# What Does This A/B Barrel Surface Ask of a Binder?

Target, the stress-response A/B barrel domain-containing protein from Trichoderma: MSITHLILVAFKPEAEAEAVRKVCSGVLALKDNCLTADTKTPYIKSITGGINSSPEGFTNGYTYAFVVEFNSTEDRDYYVKQDTAHRSLVDGALPYIQQLCIVDYTPGVF

Starting binder, an 80-residue minibinder: MKRIKIKKDGIELDLTEKEAEQLYDDMYFDFFFYDNPDNGNLTKAEQKIFKRYRKLLSKYTQQQRQQIYLRLAAALHELQ

In silico complex, binder last:
């Protein structure tokens, strides 16, 4: 069953625009950089993301969102636990993040 | 020997650089699974990693743990 991995990010106000752009580019690049341990092939189904442009006042301060799609829970678990490209991105990004919210769901399961 | 201090928002930590690195690594792994009982089953190796800091973290809320994690990341980044 596929997994949708949703990430809402609020960057620190003092984070430079270049640093924010580099983090965002790095997240999108995980599509190509995250590889299986054995065959060294990409396993992420898709990544999208962008600036939160919601006008409704319900953003809770989150300014960016990313959506990562996985083909299985096993791929999602490998991504969060073991993938070194993901860990390297996280290590470089967290210093610029003020607030983070992550939600994972199986599409269509309520 | 630089110490990493987090004393804000009800958090009180004063760590050596080595302690901060270990806690950051432990929280990276634990942070994704701590509030999910279905993913709360840790291997024996993972359980060993958490012994050192489990009591320390147990007194903080999930929001405080997130802030600890983010502040450790920022502090360790500055040491590089």
């Amino acid at each position: 069953m596929s997994i949708t991995h949703l990430i809402l990010v609020a960057f620190k106000p003092e984070a430079e625009a270049e640093a924010v752009r580099k983090v965002c580019s790095g997240v999108l690049a995980l599509k190509d950089n995250c590889l299986t341990a054995d065959t060294k092939t990409p396993y992420i189904k898709s990544i999208t993301g962008g600036i939160n442009s919601s006008p409704e006042g319900f953003t809770n301060g989150y300014t960016y969102a990313f959506v990562v799609e996985f083909n299985s829970t096993e791929d999602r678990d490998y991504y969060v636990k073991q993938d070194t490209a993901h860990r390297s991105l996280v290590d470089g990004a967290l210093p610029y993040i003020q607030q983070l919210c992550i939600v994972d769901y199986t599409p269509g399961v309520f | 020997m630089k110490r990493i201090k987090i004393k804000k928002d009800g958090i009180e930590l004063d760590l050596t650089e080595k302690e901060a690195e270990q806690l950051y690594d432990d929280m990276y792994f634990d942070f994704f699974f701590y509030d999910n009982p279905d993913n709360g089953n840790l291997t024996k190796a993972e359980q060993k990693i958490f012994k050192r800091y489990r009591k320390l973290l147990s007194k903080y809320t999930q929001q405080q743990r997130q802030q600890i994690y983010l502040r450790l990341a920022a502090a360790l980044h500055e040491l590089q």

## The site

The target offers a helix running from V80 to Y96, the strand residues Q98, L100 and I102, and nearby loop residues. It mixes charge (K81, R87, D91) with greasy patches (V90, L94, P95, I97).

The starting binder covers it with helix 1, the loop after it, and helix 3. On helix 1, Y24 H-bonds to the target's D91, D25 forms a salt bridge with R87, and Y28 H-bonds to H86 and the backbone of V80. On helix 3, Y69, L70 and A73 pack on the target's L94, while the side chains of Q66 and Q67 H-bond to the backbones of L100 and Q98.

Everything said here about structure and binding is computed, and none of it has been measured in a laboratory. "The parent" means the best design so far, and each variant is compared with it.

## Helix 1 and helix 3 across K81 and L94

What happens when helix 1 takes F29W and helix 3 takes A74L? The variant is predicted to be neutral, so the parent stays. F29 packs on the target's K81, and W29 does the same; A74 packs on P95, and so does L74. F32 gains packing on K81, while Q66 loses its H-bond to the backbone of L100. Both mutations keep a greasy side chain on the same neighbour, which probably explains the small effect.

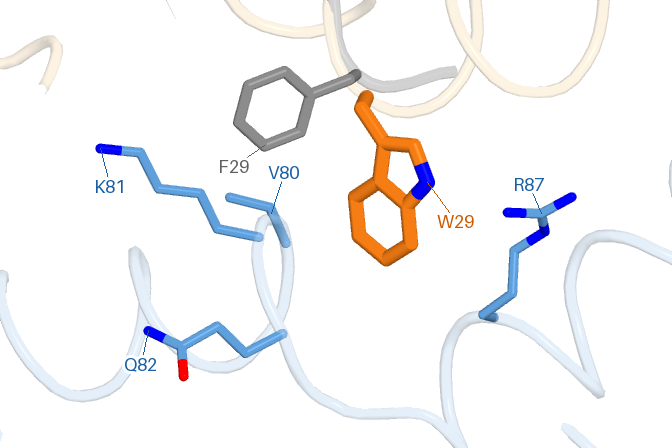
F29W close-up, with the old side chain in gray, the new one in orange and the target's V80, K81, Q82 and R87 in blue. Each close-up shows one of several predicted models, with close polar atoms joined by dashes; only those that persist from model to model count as bonds in the text.

Can two neighbouring alanines on helix 3 grow, as A73M and A74F? This variant is expected to be a weaker binder, and neither mutation is kept. In the parent, A73 packs on the target's L94 and A74 on P95; the variant has no reliable modelled placement, so its new contacts are unknown. M73 is much bulkier than A73, so crowding near L94 may contribute, though the pair doesn't separate the two positions.

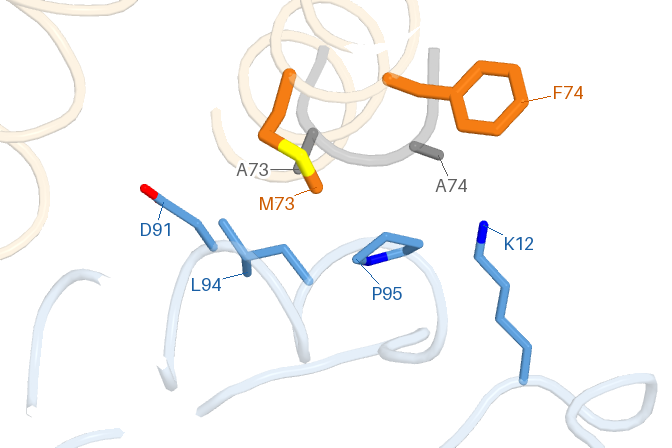
A73M and A74F close-up, with the target's K12, D91, L94 and P95.

How does helix 1 fare with Y24L and F29L? The mutations together are predicted to be deleterious, and the parent is unchanged. Y24 H-bonds to the target's D91 and packs on D91 and L94, while F29 packs on K81. The model can't place the variant with confidence. Leucine has no polar group with which to H-bond to D91, a likely part of the loss.

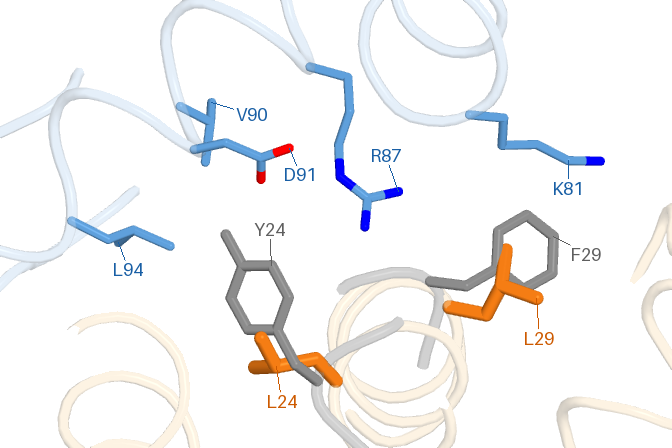
Y24L and F29L close-up, with the target's K81, R87, V90, D91 and L94.

What if Y28W on helix 1 comes with Q66V on helix 3? Predicted affinity is about the same, so neither mutation is carried forward. Y28 gives up its H-bonds to H86 and the V80 backbone, but W28 packs on the target's H86, R87 and V90. V66 only grazes L100, and F29 no longer packs on K81. The large aromatic ring of W28 may make up for the lost H-bonds.

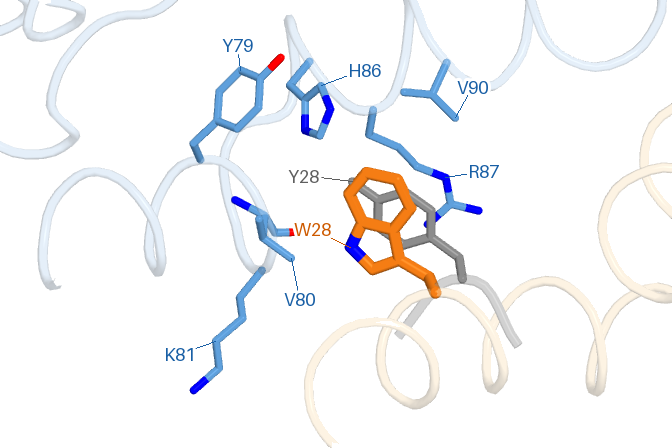
Y28W close-up, with the target's Y79, V80, K81, H86, R87 and V90.

Do Y69M and L70E suit the middle of helix 3? The modelled interaction gets weaker, and the parent stands. Y69 packs on the target's L94, and L70 on L94 and I97; no dependable pose shows what replaces them. A negative charge at E70 is probably a poor match for those two greasy residues, although Y69M could also play a part.

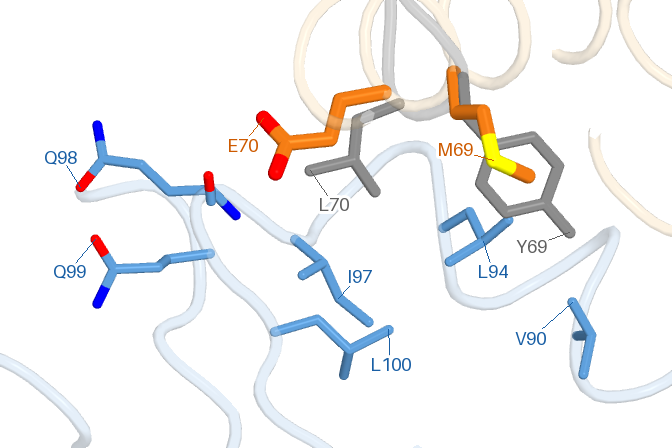
Y69M and L70E laid onto the earlier design's pose, with the target's V90, L94, I97, Q98, Q99 and L100.

What do F33M, in the loop after helix 1, and Q66F, on helix 3, do together? The variant is expected to be a weaker binder, and both mutations are dropped. F33 packs on the target's K81, while Q66 packs on L100 and H-bonds to its backbone. The variant's own contacts can't be read with confidence. M33 lacks the ring that F33 holds against positively charged K81, which may matter, but the share of each mutation is unresolved.

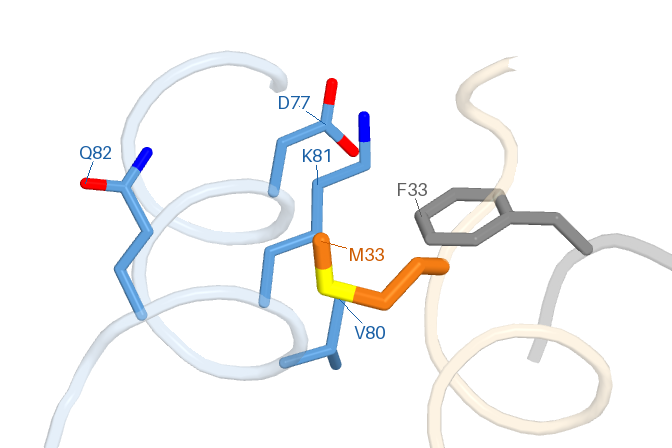
F33M laid onto the earlier design's pose, with the target's D77, V80, K81 and Q82.

## From helix 1 to the far end of helix 3

What if F29 on helix 1 loses its side chain altogether, as F29G, alongside Y60L in a loop? The pair is predicted to be beneficial, and both mutations enter the parent. F29 packs on the target's K81, whereas G29 makes no lasting contact; residue 60 has none before or after. The contacts don't explain the gain, nor do they show which mutation brings it.

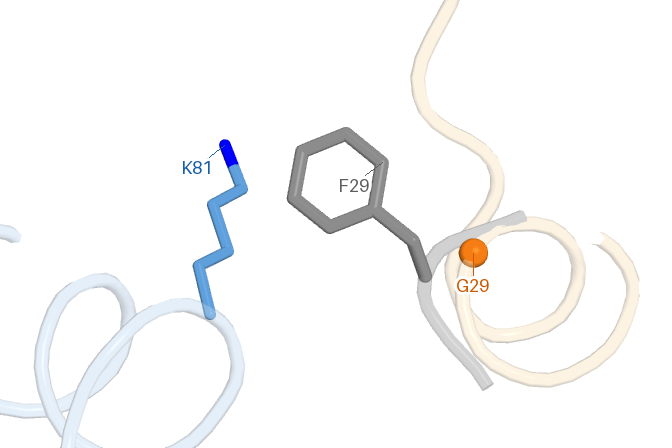
F29G close-up, with the target's K81.

How does helix 3 respond to Q67E and L70N? Predicted affinity is much lower, and the parent is kept. The side chain of Q67 H-bonds to the backbone of the target's Q98, and L70 packs on L94 and I97. Neither replacement has a trustworthy modelled position. N70 probably sets a polar group against a greasy patch, but Q67E may add to the damage.

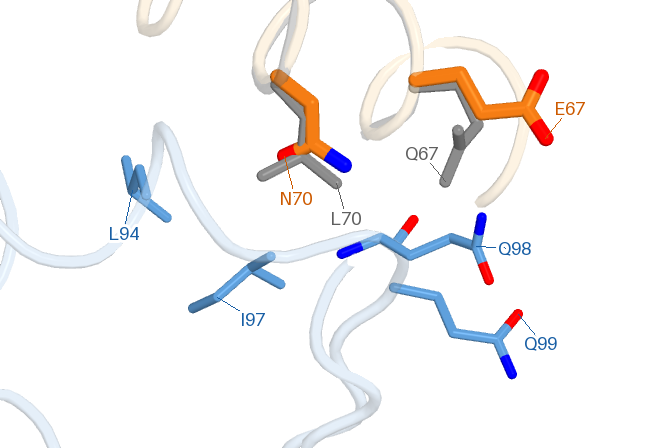
Q67E and L70N laid onto the earlier design's pose, with the target's L94, I97, Q98 and Q99.

Can smaller side chains serve on helix 3, as Q66S and Y69H? They are predicted to be deleterious as a pair, so the parent doesn't change. Q66 loses its packing on the target's L100 and its H-bond to that residue's backbone, and S66 has no steady contact. H69 makes only slight contact with L94, where Y69 packs. Elsewhere, Y28 loses its H-bond to the V80 backbone. The smaller ring of H69 probably covers L94 less well.

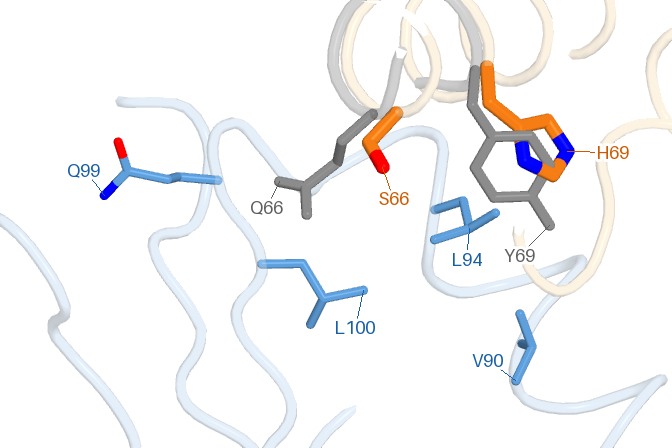
Q66S and Y69H close-up, with the target's V90, L94, Q99 and L100.

What about F32M on helix 1 with Q66H on helix 3? The modelled interaction gets weaker, and neither mutation is retained. In the parent, F32 packs on the target's I102, and Q66 both packs on L100 and H-bonds to its backbone. The variant's pose is too uncertain to read. M32 is still greasy but has no aromatic ring, one possible reason among others, since two positions change at once.

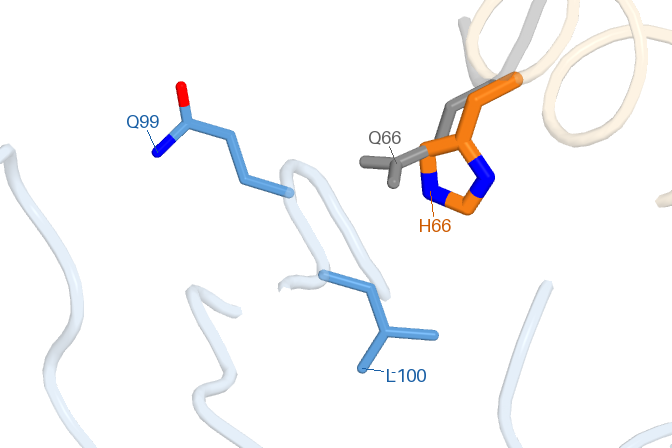
Q66H close-up, with the target's Q99 and L100.

What follows when Y24L on helix 1 is joined by L70H on helix 3? The variant is expected to be a far weaker binder, and the parent holds. Y24 H-bonds to the target's D91 and packs on D91 and L94, while L70 packs on L94 and I97. No firm pose replaces these contacts. L24 can't H-bond to D91, and H70 is more polar than leucine, so both may hurt.

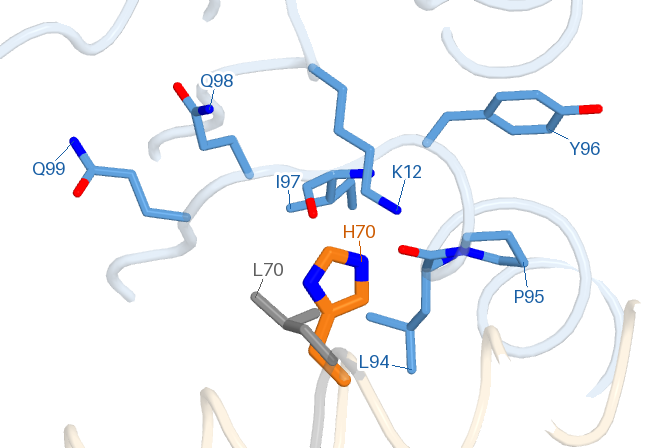
L70H laid onto the earlier design's pose, with the target's K12, L94, P95, Y96, I97, Q98 and Q99.

Does a residue away from the target matter, as in R65Q on helix 3? The single mutation is predicted to be strongly beneficial, and it joins the parent. Residue 65 has no steady target contact before or after. Elsewhere, loop residue Y34 gains packing on the target's Q82 and R87, and D35 gains a backbone-to-backbone H-bond with K81. Y28 loses its H-bonds to H86 and the V80 backbone, and Q66 loses its own to the L100 backbone. Why removing this positive charge goes with such a shift isn't clear from the contacts.

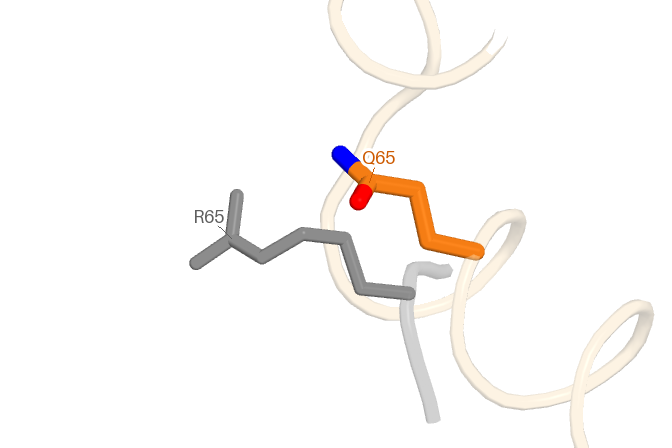
R65Q close-up, with no target residue near enough to be drawn.

## Helix 1 and the loop that follows

What does Y28Q, alone on helix 1, do to the new parent? Predicted affinity falls steeply, and Y28 stays. Y28 now packs on the target's R87 and V90, and Q28 has no confidently modelled placement. Glutamine lacks an aromatic ring, which is probably the key difference: the earlier W28 keeps one, in a variant predicted to be neutral.

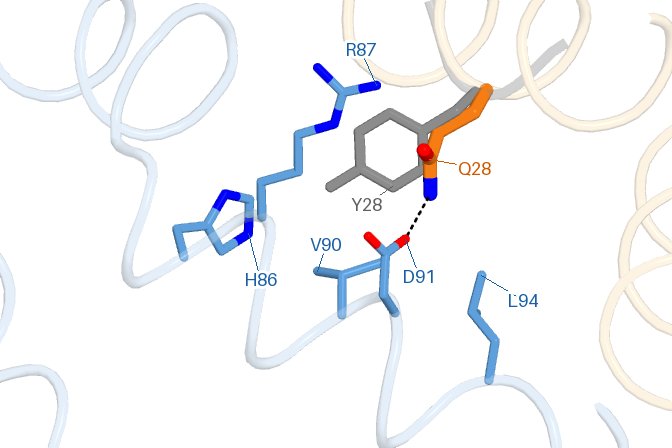
Y28Q close-up, with the target's H86, R87, V90, D91 and L94.

Can the loop take Y34H and D35A? Together they are predicted to be severely deleterious, so the loop keeps its parent sequence. Y34 packs on the target's K81, Q82 and R87. D35 packs on K81, forms a salt bridge with it and makes a backbone-to-backbone H-bond. The variant's contacts can't be modelled reliably. Alanine has no negative charge to pair with K81, a plausible cause, though Y34H may be as important.

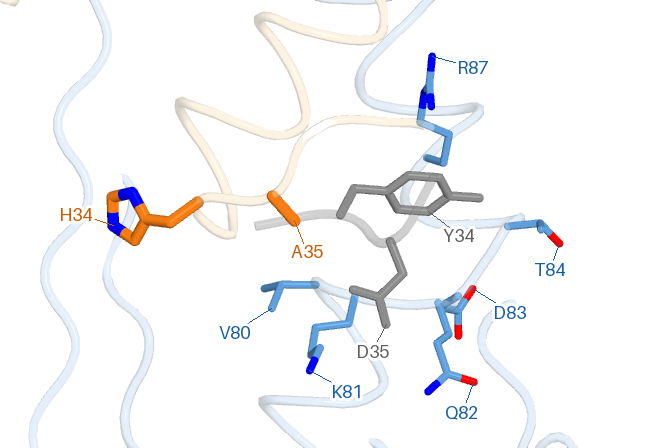
Y34H and D35A laid onto the earlier design's pose, with the target's V80, K81, Q82, D83, T84 and R87.

Is there room for A73L on helix 3? The variant is expected to be a much weaker binder, and A73 remains. A73 packs on the target's L94, but L73 has no clear modelled position. This mutation stands alone, so the loss belongs to residue 73. Leucine is greasy too, which points to size, and probably crowding, as the problem.

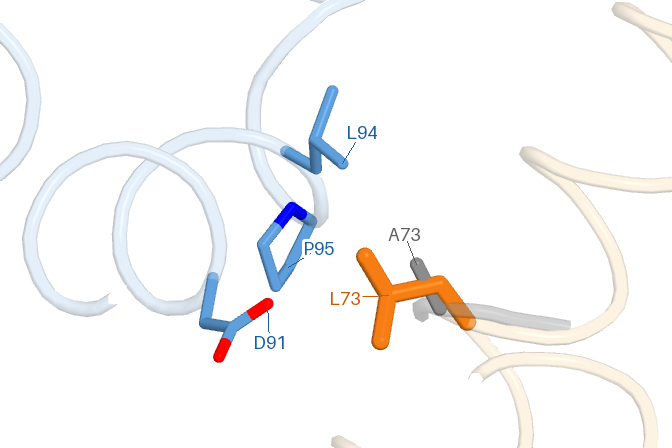
A73L close-up, with the target's D91, L94 and P95.

How do F32M on helix 1 and Y34A in the loop behave together? The modelled interaction gets far weaker, and the parent is unaltered. F32 packs on the target's V90, L94 and L100, while M32 packs on V80 and I102. A34 loses Y34's hold on K81, Q82 and R87, and D35 loses its packing and backbone H-bond with K81. Y28 regains its H-bond to the V80 backbone, and Q66 its packing and H-bond at L100. The loss of two aromatic rings probably outweighs these returns.

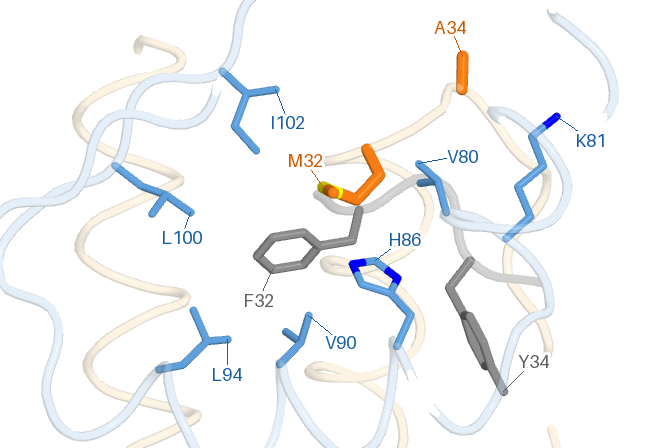
F32M and Y34A close-up, with the target's V80, K81, H86, V90, L94, L100 and I102.

What if D25G on helix 1 meets Y34H in the loop? Predicted affinity is far lower, and neither mutation is adopted. D25 forms a salt bridge with the target's R87, and Y34 packs on K81, Q82 and R87. The model settles on no clear replacement contacts. G25 has no charge to offer R87, which may explain part of the drop.

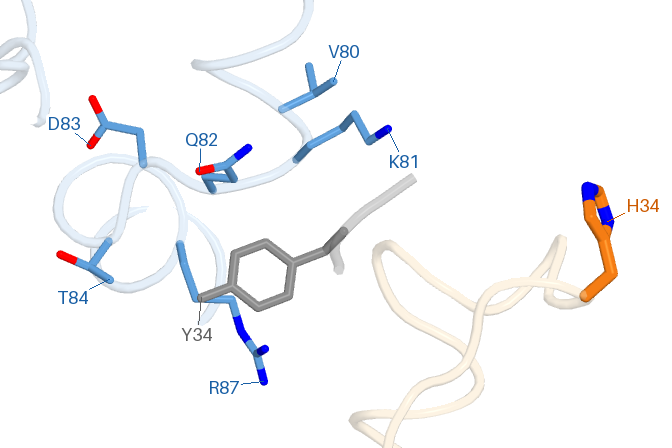
Y34H laid onto the earlier design's pose, with the target's V80, K81, Q82, D83, T84 and R87.

Does a greasy but non-aromatic side chain work in the loop, as Y34M alone? It is predicted to be strongly deleterious, and Y34 stays. M34 loses the steady packing on the target's K81, Q82 and R87. F32 also lets go of L94 and L100, and D35 loses its backbone H-bond with K81, though Q66 regains its packing and H-bond at L100. With only one mutation, the loss traces to residue 34, probably to its missing ring.

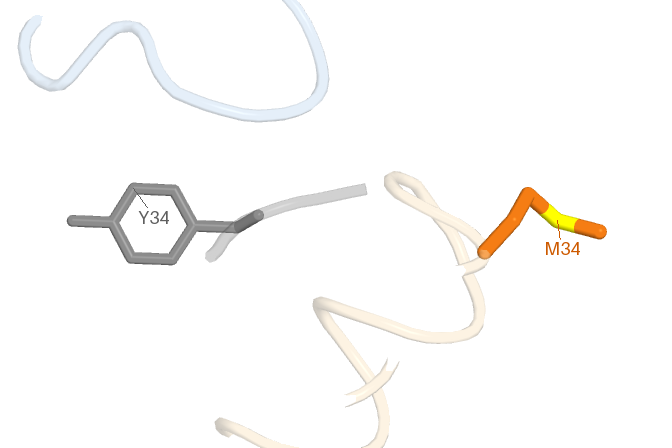
Y34M close-up, with the old binder laid onto the new pose and no target residue near enough to be drawn.

## Strand 1 and the start of helix 1

What do K8M on strand 1 and E21Q on helix 1 change? The variant is predicted to be beneficial, and both mutations join the parent. Neither residue has a steady target contact before or after. Each mutation removes a charge, but the contacts don't explain the gain or divide it between the two.

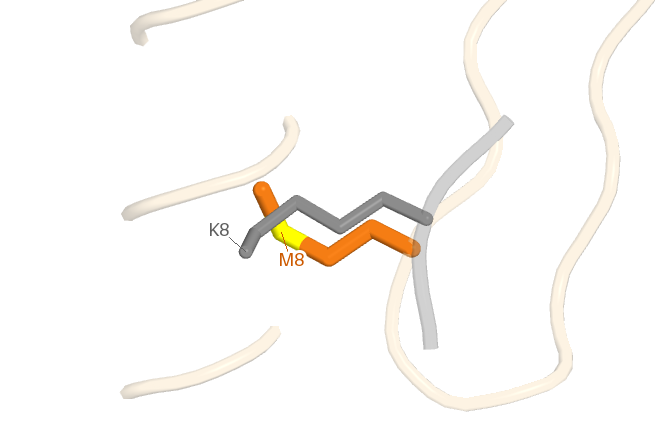
K8M close-up, with no target residue near enough to be drawn.

## The whole interface

The last parent is the overall best. It carries F29G, Y60L, R65Q, K8M and E21Q, and is expected to be a far stronger binder than the start.

Final binder: MKRIKIKMDGIELDLTEKEAQQLYDDMYGDFFFYDNPDNGNLTKAEQKIFKRYRKLLSKLTQQQQQQIYLRLAAALHELQ

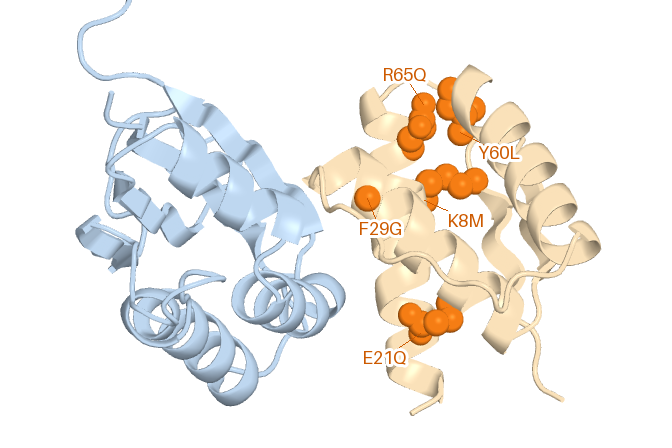
The whole final complex, with the target in pale blue, the binder in pale orange and the side chains that differ from the start as orange spheres.

## What this target wants from a binder

The predictions favor aromatic side chains at 28 and 34, the best-supported lessons here. Y28 packs on the target's R87 and V90, and Y34 on K81, Q82 and R87; Y28Q and Y34M each fail alone. F32, on V90, L94 and L100, also seems worth keeping, although F32M is tried only in pairs.

Residue 73 should stay small beside L94, as A73L shows by itself. Next to it, L70 should probably stay greasy: E, N and H all appear in weaker variants, each with a second mutation. Y69 also packs on L94, and its evidence is likewise paired.

Polar and charged partners have their places. Y24 meets D91, D25 meets R87, D35 meets K81, and Q67 reaches the Q98 backbone. Replacing them goes with predicted losses, but always in pairs, so their separate worth is unsettled.

Other positions look more forgiving. Q66 has no steady contact in the final design, F29 can become glycine in an improved pair, and A74L sits in a neutral one. The gains come with mutations that touch nothing on the target, including R65Q alone, so residues outside the interface deserve testing too. What the predictions advise against is losing the rings at 28 and 34, adding bulk at 73 and, more tentatively, putting polar groups at 70.